# Nanobody substitutions against a gammaproteobacterial carrier domain-containing protein

The target was a carrier domain-containing protein from Gammaproteobacteria.

Target sequence: MDSVDAVRDFIKSLLELKGESSDVSDTEPLLPAGLIDSMDVVQTVLFLEENFGVDFSVRPFTPDDFESIESISRLASLEQWRI

Starting nanobody, numbered sequentially along the chain like the target: QVQLQESGGGLVQPGGSLRLSCAASGRISRNYALSWFRQAPGKEREFVATATLRSPLMFYADSVQGRFTVSRDNAKNTVYLQMNSLKPEDTAVYYCAILESRGFPLNQFYWGQGTQVTVSS

Structure prediction before any mutation:
């Protein structure tokens, strides 16, 4: 599954579980707009570690990484996570 | 069952420091994220900081950036919040929470009882 597709599905599911609209584009602001909060970021961190091998001890994230589905997908796709 | 115990709260003058602890007991056999939240009277609970077991993830709210540091002692199943340069607006009940990974959306939250931090002259 493409990282964008997997991240999109994850974010839409996260929003639905919160009782929010999941009608979001890949570039729509998430963390800056408050569509996801810091607990949602924690959920996303675990998702990225477990599904894409992201290692935040090697690359600490910044708030910019959680700007949008597209931003999260770029983090998940970095060459350094590939086995 | 996971149980969380916060400690280290208290009364401190502005500019002072406190160190909070969150000790986890019970069975934690999976990856998890441990986070600190706080709730001031009459306000909604807000995020403070987080770390994970597998990655020393240090994500801080803007209001505490540069002043608070998360660390952990995996041998003791304990996470710490070092709070420096405390301000009256840091006054709140501080809660720790664990998000135990079980595969989204089945992840399990556990919450502590909270510890009071009061910053007042």
């Amino acid at each position: 599954m493409d990282s964008v597709d997997a991240v999109r599905d994850f974010i839409k599911s996260l929003l639905e579980l919160k009782g929010e609209s999941s009608d979001v584009s890949d570039t729509e602001p998430l963390l800056p707009a408050g569509l996801i909060d810091s607990m949602d970021v924690v959920q996303t961190v675990l998702f990225l570690e477990e599904n894409f091998g992201v290692d935040f001890s090697v690359r600490p994230f910044t708030p910019d990484d959680f700007e949008s589905i597209e931003s999260i997908s770029r983090l998940a796709s970095l060459e350094q996570w590939r086995i | 069952q996971v149980q969380l115990q916060e400690s280290g709260g208290g009364l401190v003058q502005p500019g002072g420091s406190l160190r909070l602890s969150c000790a986890a007991s019970g069975r934690i056999s999976r990856n998890y994220a441990l986070s600190w939240f706080r709730q001031a009277p009459g306000k909604e609970r807000e995020f403070v900081a987080t770390a994970t077991l597998r990655s020393p993830l240090m994500f801080y709210a803007d209001s505490v950036q540069g002043r608070f540091t998360v660390s952990r002692d995996n041998a003791k199943n304990t996470v710490y919040l070092q709070m420096n340069s405390l301000k009256p607006e840091d006054t709140a009940v501080y809660y720790c929470a664990i998000l135990e990974s079980r595969g989204f959306p089945l992840n399990q939250f556990y919450w502590g009882q909270g510890t009071q931090v009061t910053v007042s002259s």

All structures and effects on binding described here came from computation, and none was measured in an experiment.

## 1. Candidate T52->N

The substitution T52->N, in CDR2 of the nanobody, gave a lower predicted affinity than the starting design. The threonine had formed a hydrogen bond with the target's E49. Asparagine can also donate hydrogen bonds, but its polar group lies farther from the backbone and may have suited this position less well. That explanation was tentative, because the candidate could not be placed reliably on the target. The starting design remained the running best.

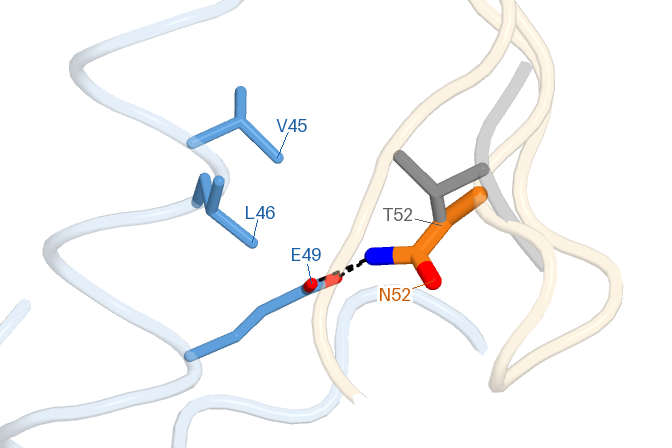
T52->N is shown near target residues V45, L46 and E49, with the old side chain in gray, the new one in orange and the target's residues in blue. Only one of the repeated predictions is pictured each time, with dashes for its possible hydrogen bonds; the description keeps to bonds found in a majority of the models.

## 2. Candidate F104->Y

With F104->Y in CDR3, predicted affinity was essentially unchanged. The phenylalanine had rested on a largely hydrophobic patch formed by the target's F10, S13, L14, L17 and Q43, and tyrosine met the same residues. The shared ring apparently did the work, with no evident benefit from the hydroxyl. The substitution was not kept.

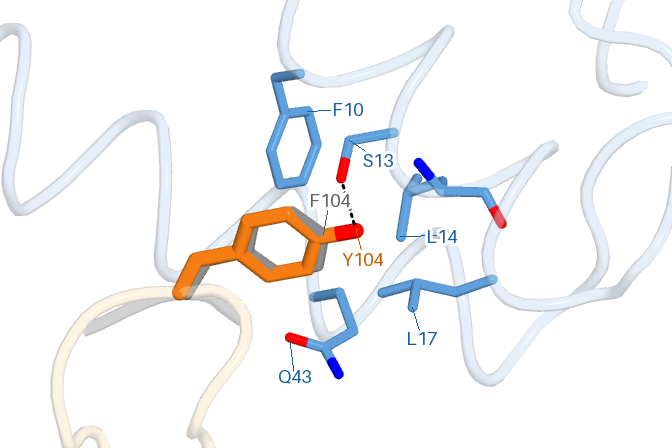
F104->Y is shown with target residues F10, S13, L14, L17 and Q43.

## 3. Candidate Y32->N, F104->Y and P105->R

Combining Y32->N in CDR1 with F104->Y and P105->R in CDR3 produced a higher predicted affinity. This time the nanobody's Y104 left the patch around the target's L14 and lay against target residues A6, F47 and N51. Position 105 gave up proline's contact with the target's L17, and the arginine only grazed the target's F10. Position 32 stayed marginal to the target's L46.

Elsewhere, the nanobody's F47 and F59 gained contacts with the target's M39 and V42, respectively, while its L99 lost V42. Its R54 formed a hydrogen bond to the backbone of the target's E49, and its N31 and T52 lost their bonds to that residue. Removing proline may have freed CDR3 to rearrange, but no single substitution could be credited. All three were carried forward in the new running best.

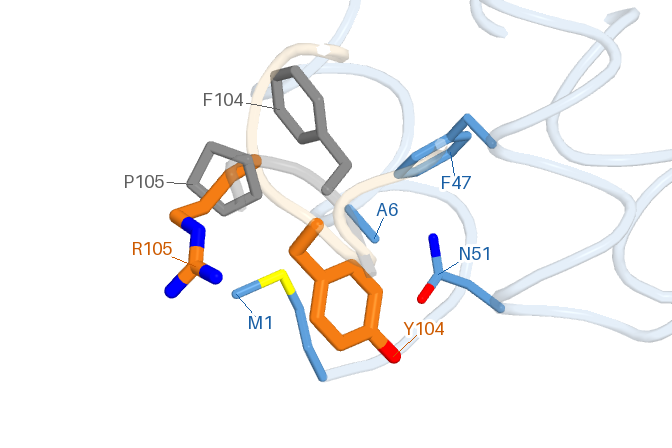
F104->Y and P105->R are shown with target residues M1, A6, F47 and N51, the old binder laid onto the new pose.

## 4. Candidate S101->K

Predicted affinity was lower after S101->K in CDR3. Serine had sat against the target's E50, where a positive charge might seem a natural partner, yet the lysine made no lasting contact. The nanobody shifted: its T52 regained the target's E49, its F47 moved from the target's M39 to V42, and its T50 and F59 lost V42. The position probably offered too little room for a long side chain, and the lysine was discarded.

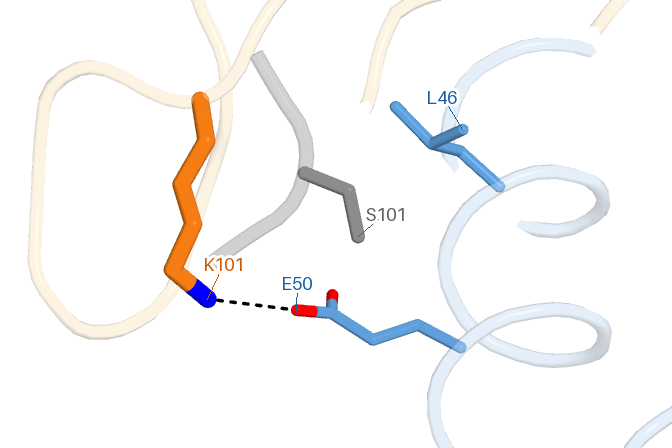
S101->K is shown with target residues L46 and E50.

## 5. Candidate S101->A

S101->A, at the same position, resulted in a much higher predicted affinity. Alanine kept the contact with the target's E50 and added one with its L46. The nanobody's Y104 also reached the target's M1, and its N107 and F109 settled against the target's Q43, although N107 lost a hydrogen bond to that residue's backbone. A methyl group plausibly suited this close approach to a leucine, being less polar than serine and far smaller than lysine. This candidate became the running best.

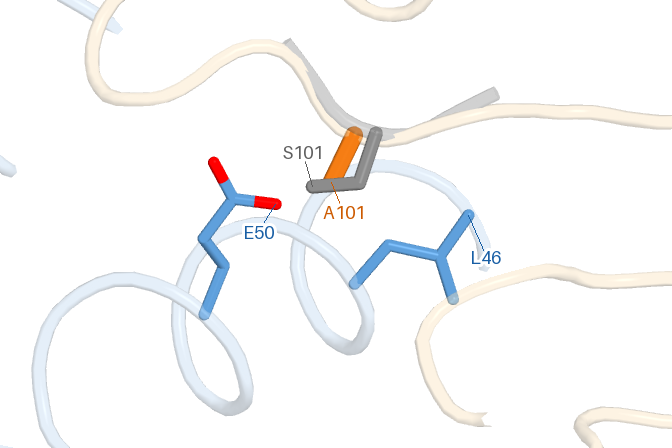
S101->A is shown with target residues L46 and E50.

## 6. Candidate L99->F

The CDR3 substitution L99->F left predicted affinity lower. Leucine had touched the target's M39, whereas phenylalanine spread across M39, V42 and L46, and the nanobody's N31 and Y104 also gained contacts. However, the backbone of its G103 lost a hydrogen bond to the target's E50, and its P56 parted from the target's S57. The larger ring may have enlarged its own footprint at the expense of the fit elsewhere. Leucine was retained.

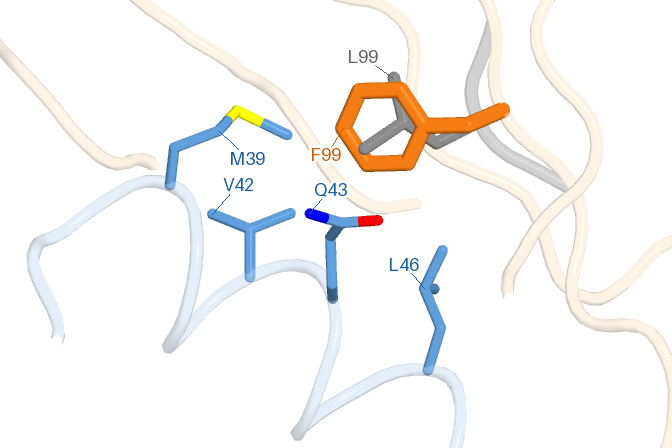
L99->F is shown with target residues M39, V42, Q43 and L46.

## 7. Candidate R105->N

R105->N in CDR3 made no appreciable difference to predicted affinity. Both side chains only brushed the target's F10, which suggested that arginine's charge and length contributed little. The running best was unchanged.

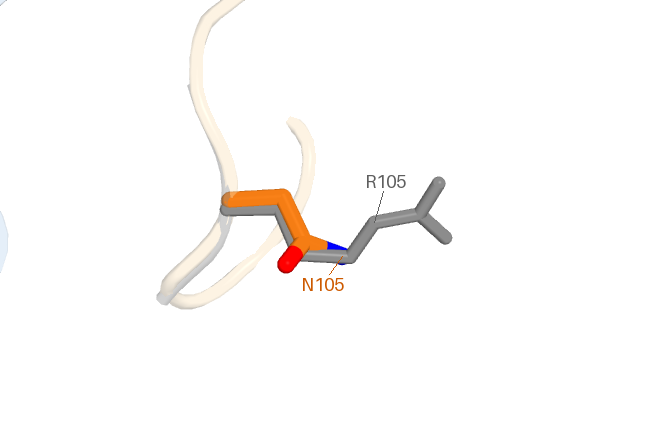
R105->N is shown, with no target residue close enough to be drawn.

## 8. Candidate F59->M, Y104->I and L106->F

Predicted affinity was far lower when F59->M in CDR2 was combined with Y104->I and L106->F in CDR3. The nanobody's F59 had covered the target's V41, V42 and F61, while methionine reached S38 and V41. Isoleucine at 104 lost the target's M1, A6, F47 and N51 and only skimmed F10. The nanobody's L106 had occupied the patch of target residues F10, S13, L14 and L17, originally held by F104, but phenylalanine kept only L17.

The nanobody's A33, P56 and L57 lost contacts as well, and gains at its N31 and L99 did not compensate. Every replacement was hydrophobic, so shape was the likelier problem, although the loss could not be apportioned among them. None was kept.

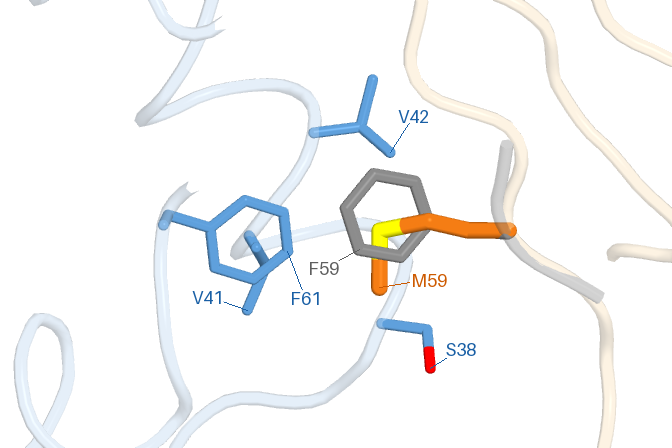
F59->M is shown with target residues S38, V41, V42 and F61.

## 9. Candidate R54->D, G103->D and Y104->W

R54->D in CDR2, together with G103->D and Y104->W in CDR3, gave a much lower predicted affinity. In the running best, R54 had lain against the target's E49, hydrogen-bonded to its backbone and formed a salt bridge with the target's D55. The backbone of G103 had bonded to the target's E50 and N51, and Y104 had met the target's M1, A6, F47 and N51. No dependable binding arrangement emerged for the candidate, so its contacts were unknown. Repulsion between the new aspartates and this acidic surface was a plausible but untested cause, and the set was dropped.

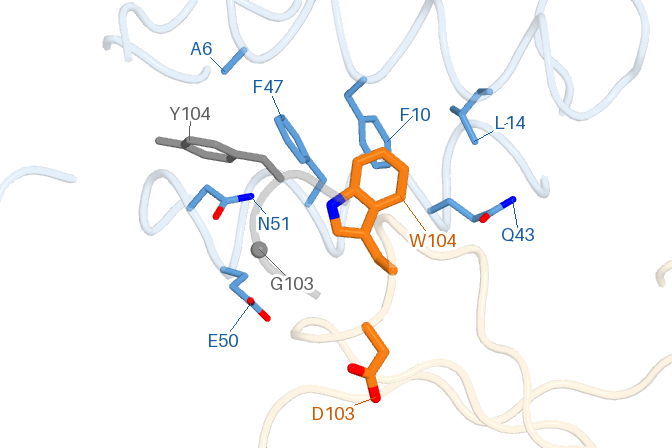
Y104->W and G103->D are shown with target residues A6, F10, L14, Q43, F47, E50 and N51, the variant laid onto the earlier design's pose.

## 10. Candidate S55->D

After S55->D in CDR2, predicted affinity was far lower. The serine had hydrogen-bonded to the target's E49 through both its backbone and its side chain, and had bonded to the backbone of the target's F56 while resting against that residue. Aspartate maintained none of this. It cannot ordinarily donate a hydrogen bond as a hydroxyl does, and its charge was probably repelled by E49. The nanobody's P56 and G103 also lost interactions, while its L99 and N107 rearranged around the target's Q43. Serine was retained.

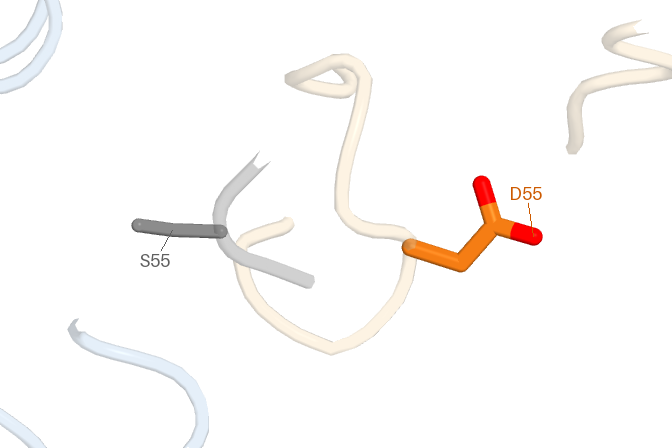
S55->D is shown with the old binder laid onto the new pose and no target residue close enough to be drawn.

## 11. Candidate N107->G

N107->G in CDR3 yielded a higher predicted affinity. Asparagine had leaned on the target's Q43 and L46, whereas glycine formed a backbone hydrogen bond to Q43. The nanobody's L99 moved from the target's M39 to Q43, its F109 lost Q43, and its Y104 lost the target's A6. Removing the side chain may have let the loop's backbone sit more favorably against the helix, outweighing those losses. This candidate became the running best.

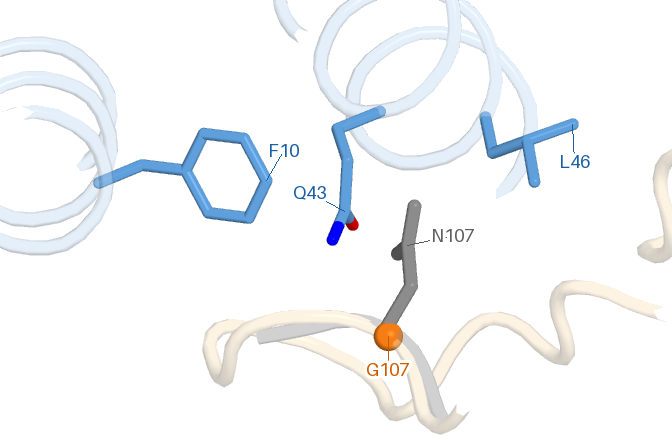
N107->G is shown with target residues F10, Q43 and L46.

## 12. Candidate S55->W, F59->V and Y104->T

The combination of S55->W and F59->V in CDR2 with Y104->T in CDR3 had a lower predicted affinity. Tryptophan lay across the target's F56, S57, P60 and F61 but lacked serine's hydrogen bonds. Valine touched only the target's S38, abandoning V41, V42 and F61, and threonine kept the target's M1 and F47 but lost N51. The nanobody's N31 gained a bond to the target's E50, while its A33, F37 and R54 lost interactions. The tryptophan's added surface apparently could not offset these changes, though individual effects were unresolved. The running best stood.

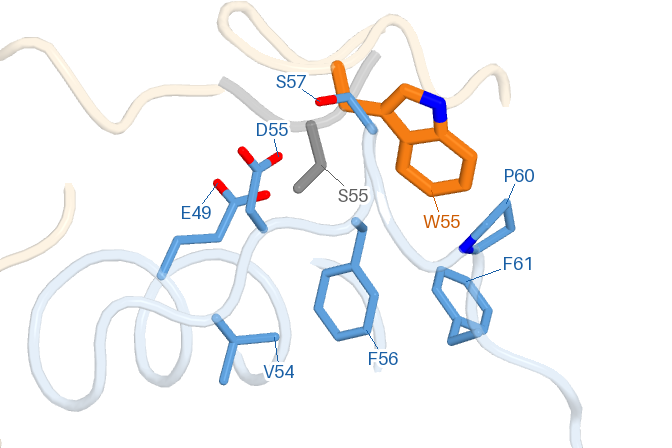
S55->W is shown with target residues E49, V54, D55, F56, S57, P60 and F61.

## 13. Candidate L106->F

Tested alone, L106->F in CDR3 again came with a lower predicted affinity. Leucine had nestled among the target's F10, S13, L14 and L17, and phenylalanine retained only L17. The substitution was thus unfavorable by itself, probably because a rigid ring could not enter the patch from this position as the branched leucine did. It was not adopted.

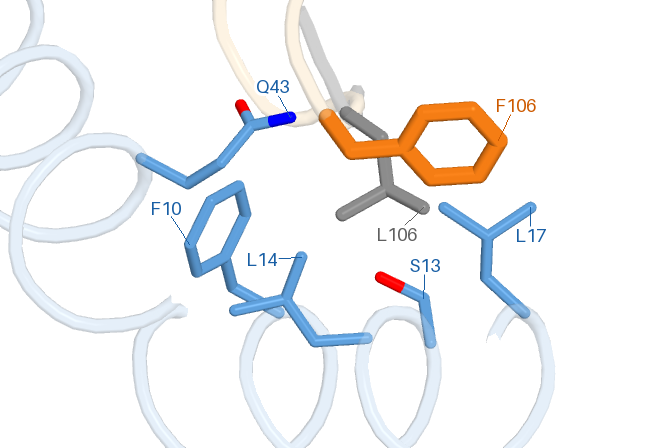
L106->F is shown with target residues F10, S13, L14, L17 and Q43.

## 14. Candidate S35->Y

Predicted affinity was much lower with S35->Y in CDR1. Serine had scarcely reached the target's M39, while tyrosine pressed against M39 and Q43 and hydrogen-bonded to Q43. The nanobody shifted, bringing new contacts for its F59, L99 and Y104 but breaking backbone-mediated hydrogen bonds from its R54 and S55 to the target's E49 and F56. The bulky ring seemed to act as a wedge that pulled CDR2 out of position. Serine stayed.

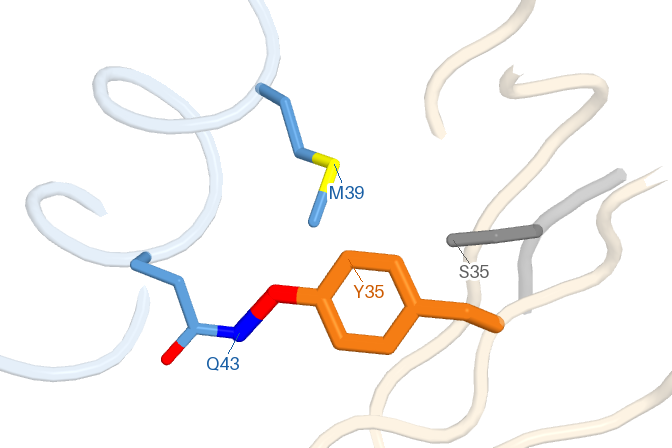
S35->Y is shown with target residues M39 and Q43.

## 15. Candidate R105->Y

R105->Y in CDR3 left predicted affinity about level. Like arginine and asparagine, tyrosine made only glancing contact with the target's F10, consistent with a position at the margin of the interface. Arginine was kept.

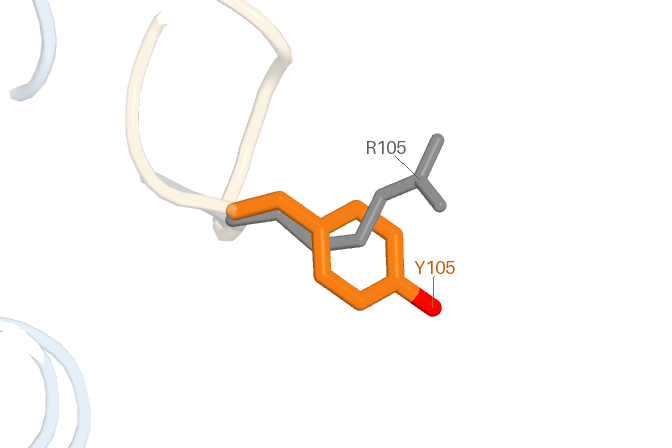
R105->Y is shown, with no target residue close enough to be drawn.

## 16. Candidate Y104->W

With Y104->W alone in CDR3, predicted affinity was comparable to that of the running best. Tryptophan preserved tyrosine's contacts with the target's F47 and N51 and exchanged M1 for A6 and F52. The site appeared to accept either ring, which pointed to the aspartates as the likelier cause of the loss in candidate 9. The substitution was not carried forward.

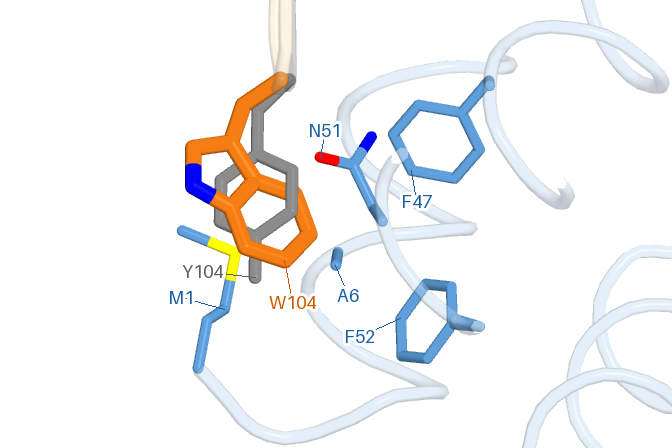
Y104->W is shown with target residues M1, A6, F47, N51 and F52.

## 17. Candidate R54->N

Predicted affinity hardly moved with R54->N in CDR2. Asparagine lost arginine's hydrogen bond and close contact with the target's E49, and only lightly touched target residues E49, D55 and S57. Meanwhile, the nanobody's N31 bonded to the target's E50 and its Y104 gained the target's A6 and F52, although its A33 lost the target's L46. These changes may have balanced out, and a positive charge here appeared dispensable. The running best remained in place.

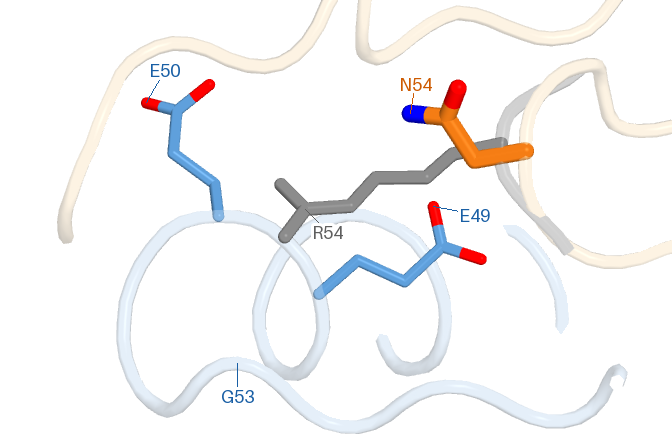
R54->N is shown with target residues E49, E50 and G53.

## 18. Candidate R54->S, G103->L and G107->A

R54->S in CDR2, with G103->L and G107->A in CDR3, led to a lower predicted affinity. Serine still hydrogen-bonded to the target's E49, and alanine preserved the backbone bond to the target's Q43. Leucine, however, lost glycine's backbone bonds to the target's E50 and N51. The nanobody's Y104 lost the target's F47, its L99 returned from the target's Q43 to M39, and its N31 gained contacts with the target's E49 and E50. A side chain at 103 may have distorted the loop, but that substitution was never tested alone. None of the three was kept.

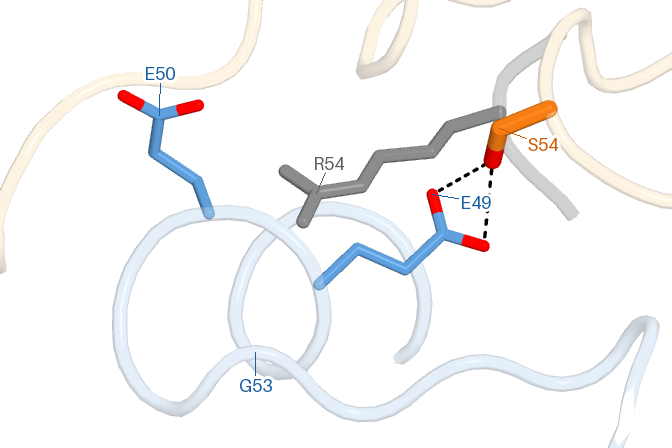
R54->S is shown with target residues E49, E50 and G53.

## The final design and what the target favors

The best design overall was candidate 11, carrying Y32->N, S101->A, F104->Y, P105->R and N107->G. Its predicted affinity was far higher than that of the starting nanobody, and its interface was modelled with confidence.

Final sequence: QVQLQESGGGLVQPGGSLRLSCAASGRISRNNALSWFRQAPGKEREFVATATLRSPLMFYADSVQGRFTVSRDNAKNTVYLQMNSLKPEDTAVYYCAILEARGYRLGQFYWGQGTQVTVSS

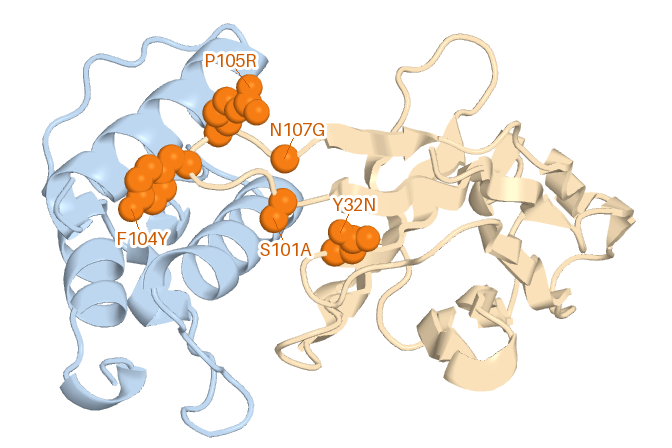
The whole final complex is shown with the target in pale blue, the binder in pale orange and the side chains that differ from the start as orange spheres.

The predictions favored hydrophobic coverage of the target's helical face from M39 to L46. The nanobody's F37, F47 and F109 met M39, its T50 met V42, and its A33 and L99 met L46, while its L57 and F59 extended the coverage to the target's F61. In CDR3, leucine was preferred to phenylalanine at both 99 and 106, the latter filling the patch around the target's F10 and L14. Position 104 accepted tyrosine or tryptophan beside the target's F47 and N51.

Small residues were favored where the chains approached closely: alanine at nanobody position 101, glycine at 107, serine at 35 and, less certainly, glycine at 103. The nanobody's S55 supplied a small hydrogen-bond donor for the target's E49 and F56. Nanobody position 105 tolerated varied side chains, and position 54 accepted arginine or asparagine.

The predictions disfavored negative charge facing the target's E49, a long side chain at nanobody position 101 and added bulk at 35 or 99. Larger side chains that gained local contacts repeatedly had lower predicted affinity when hydrogen bonds around the target's E49 and E50 were lost.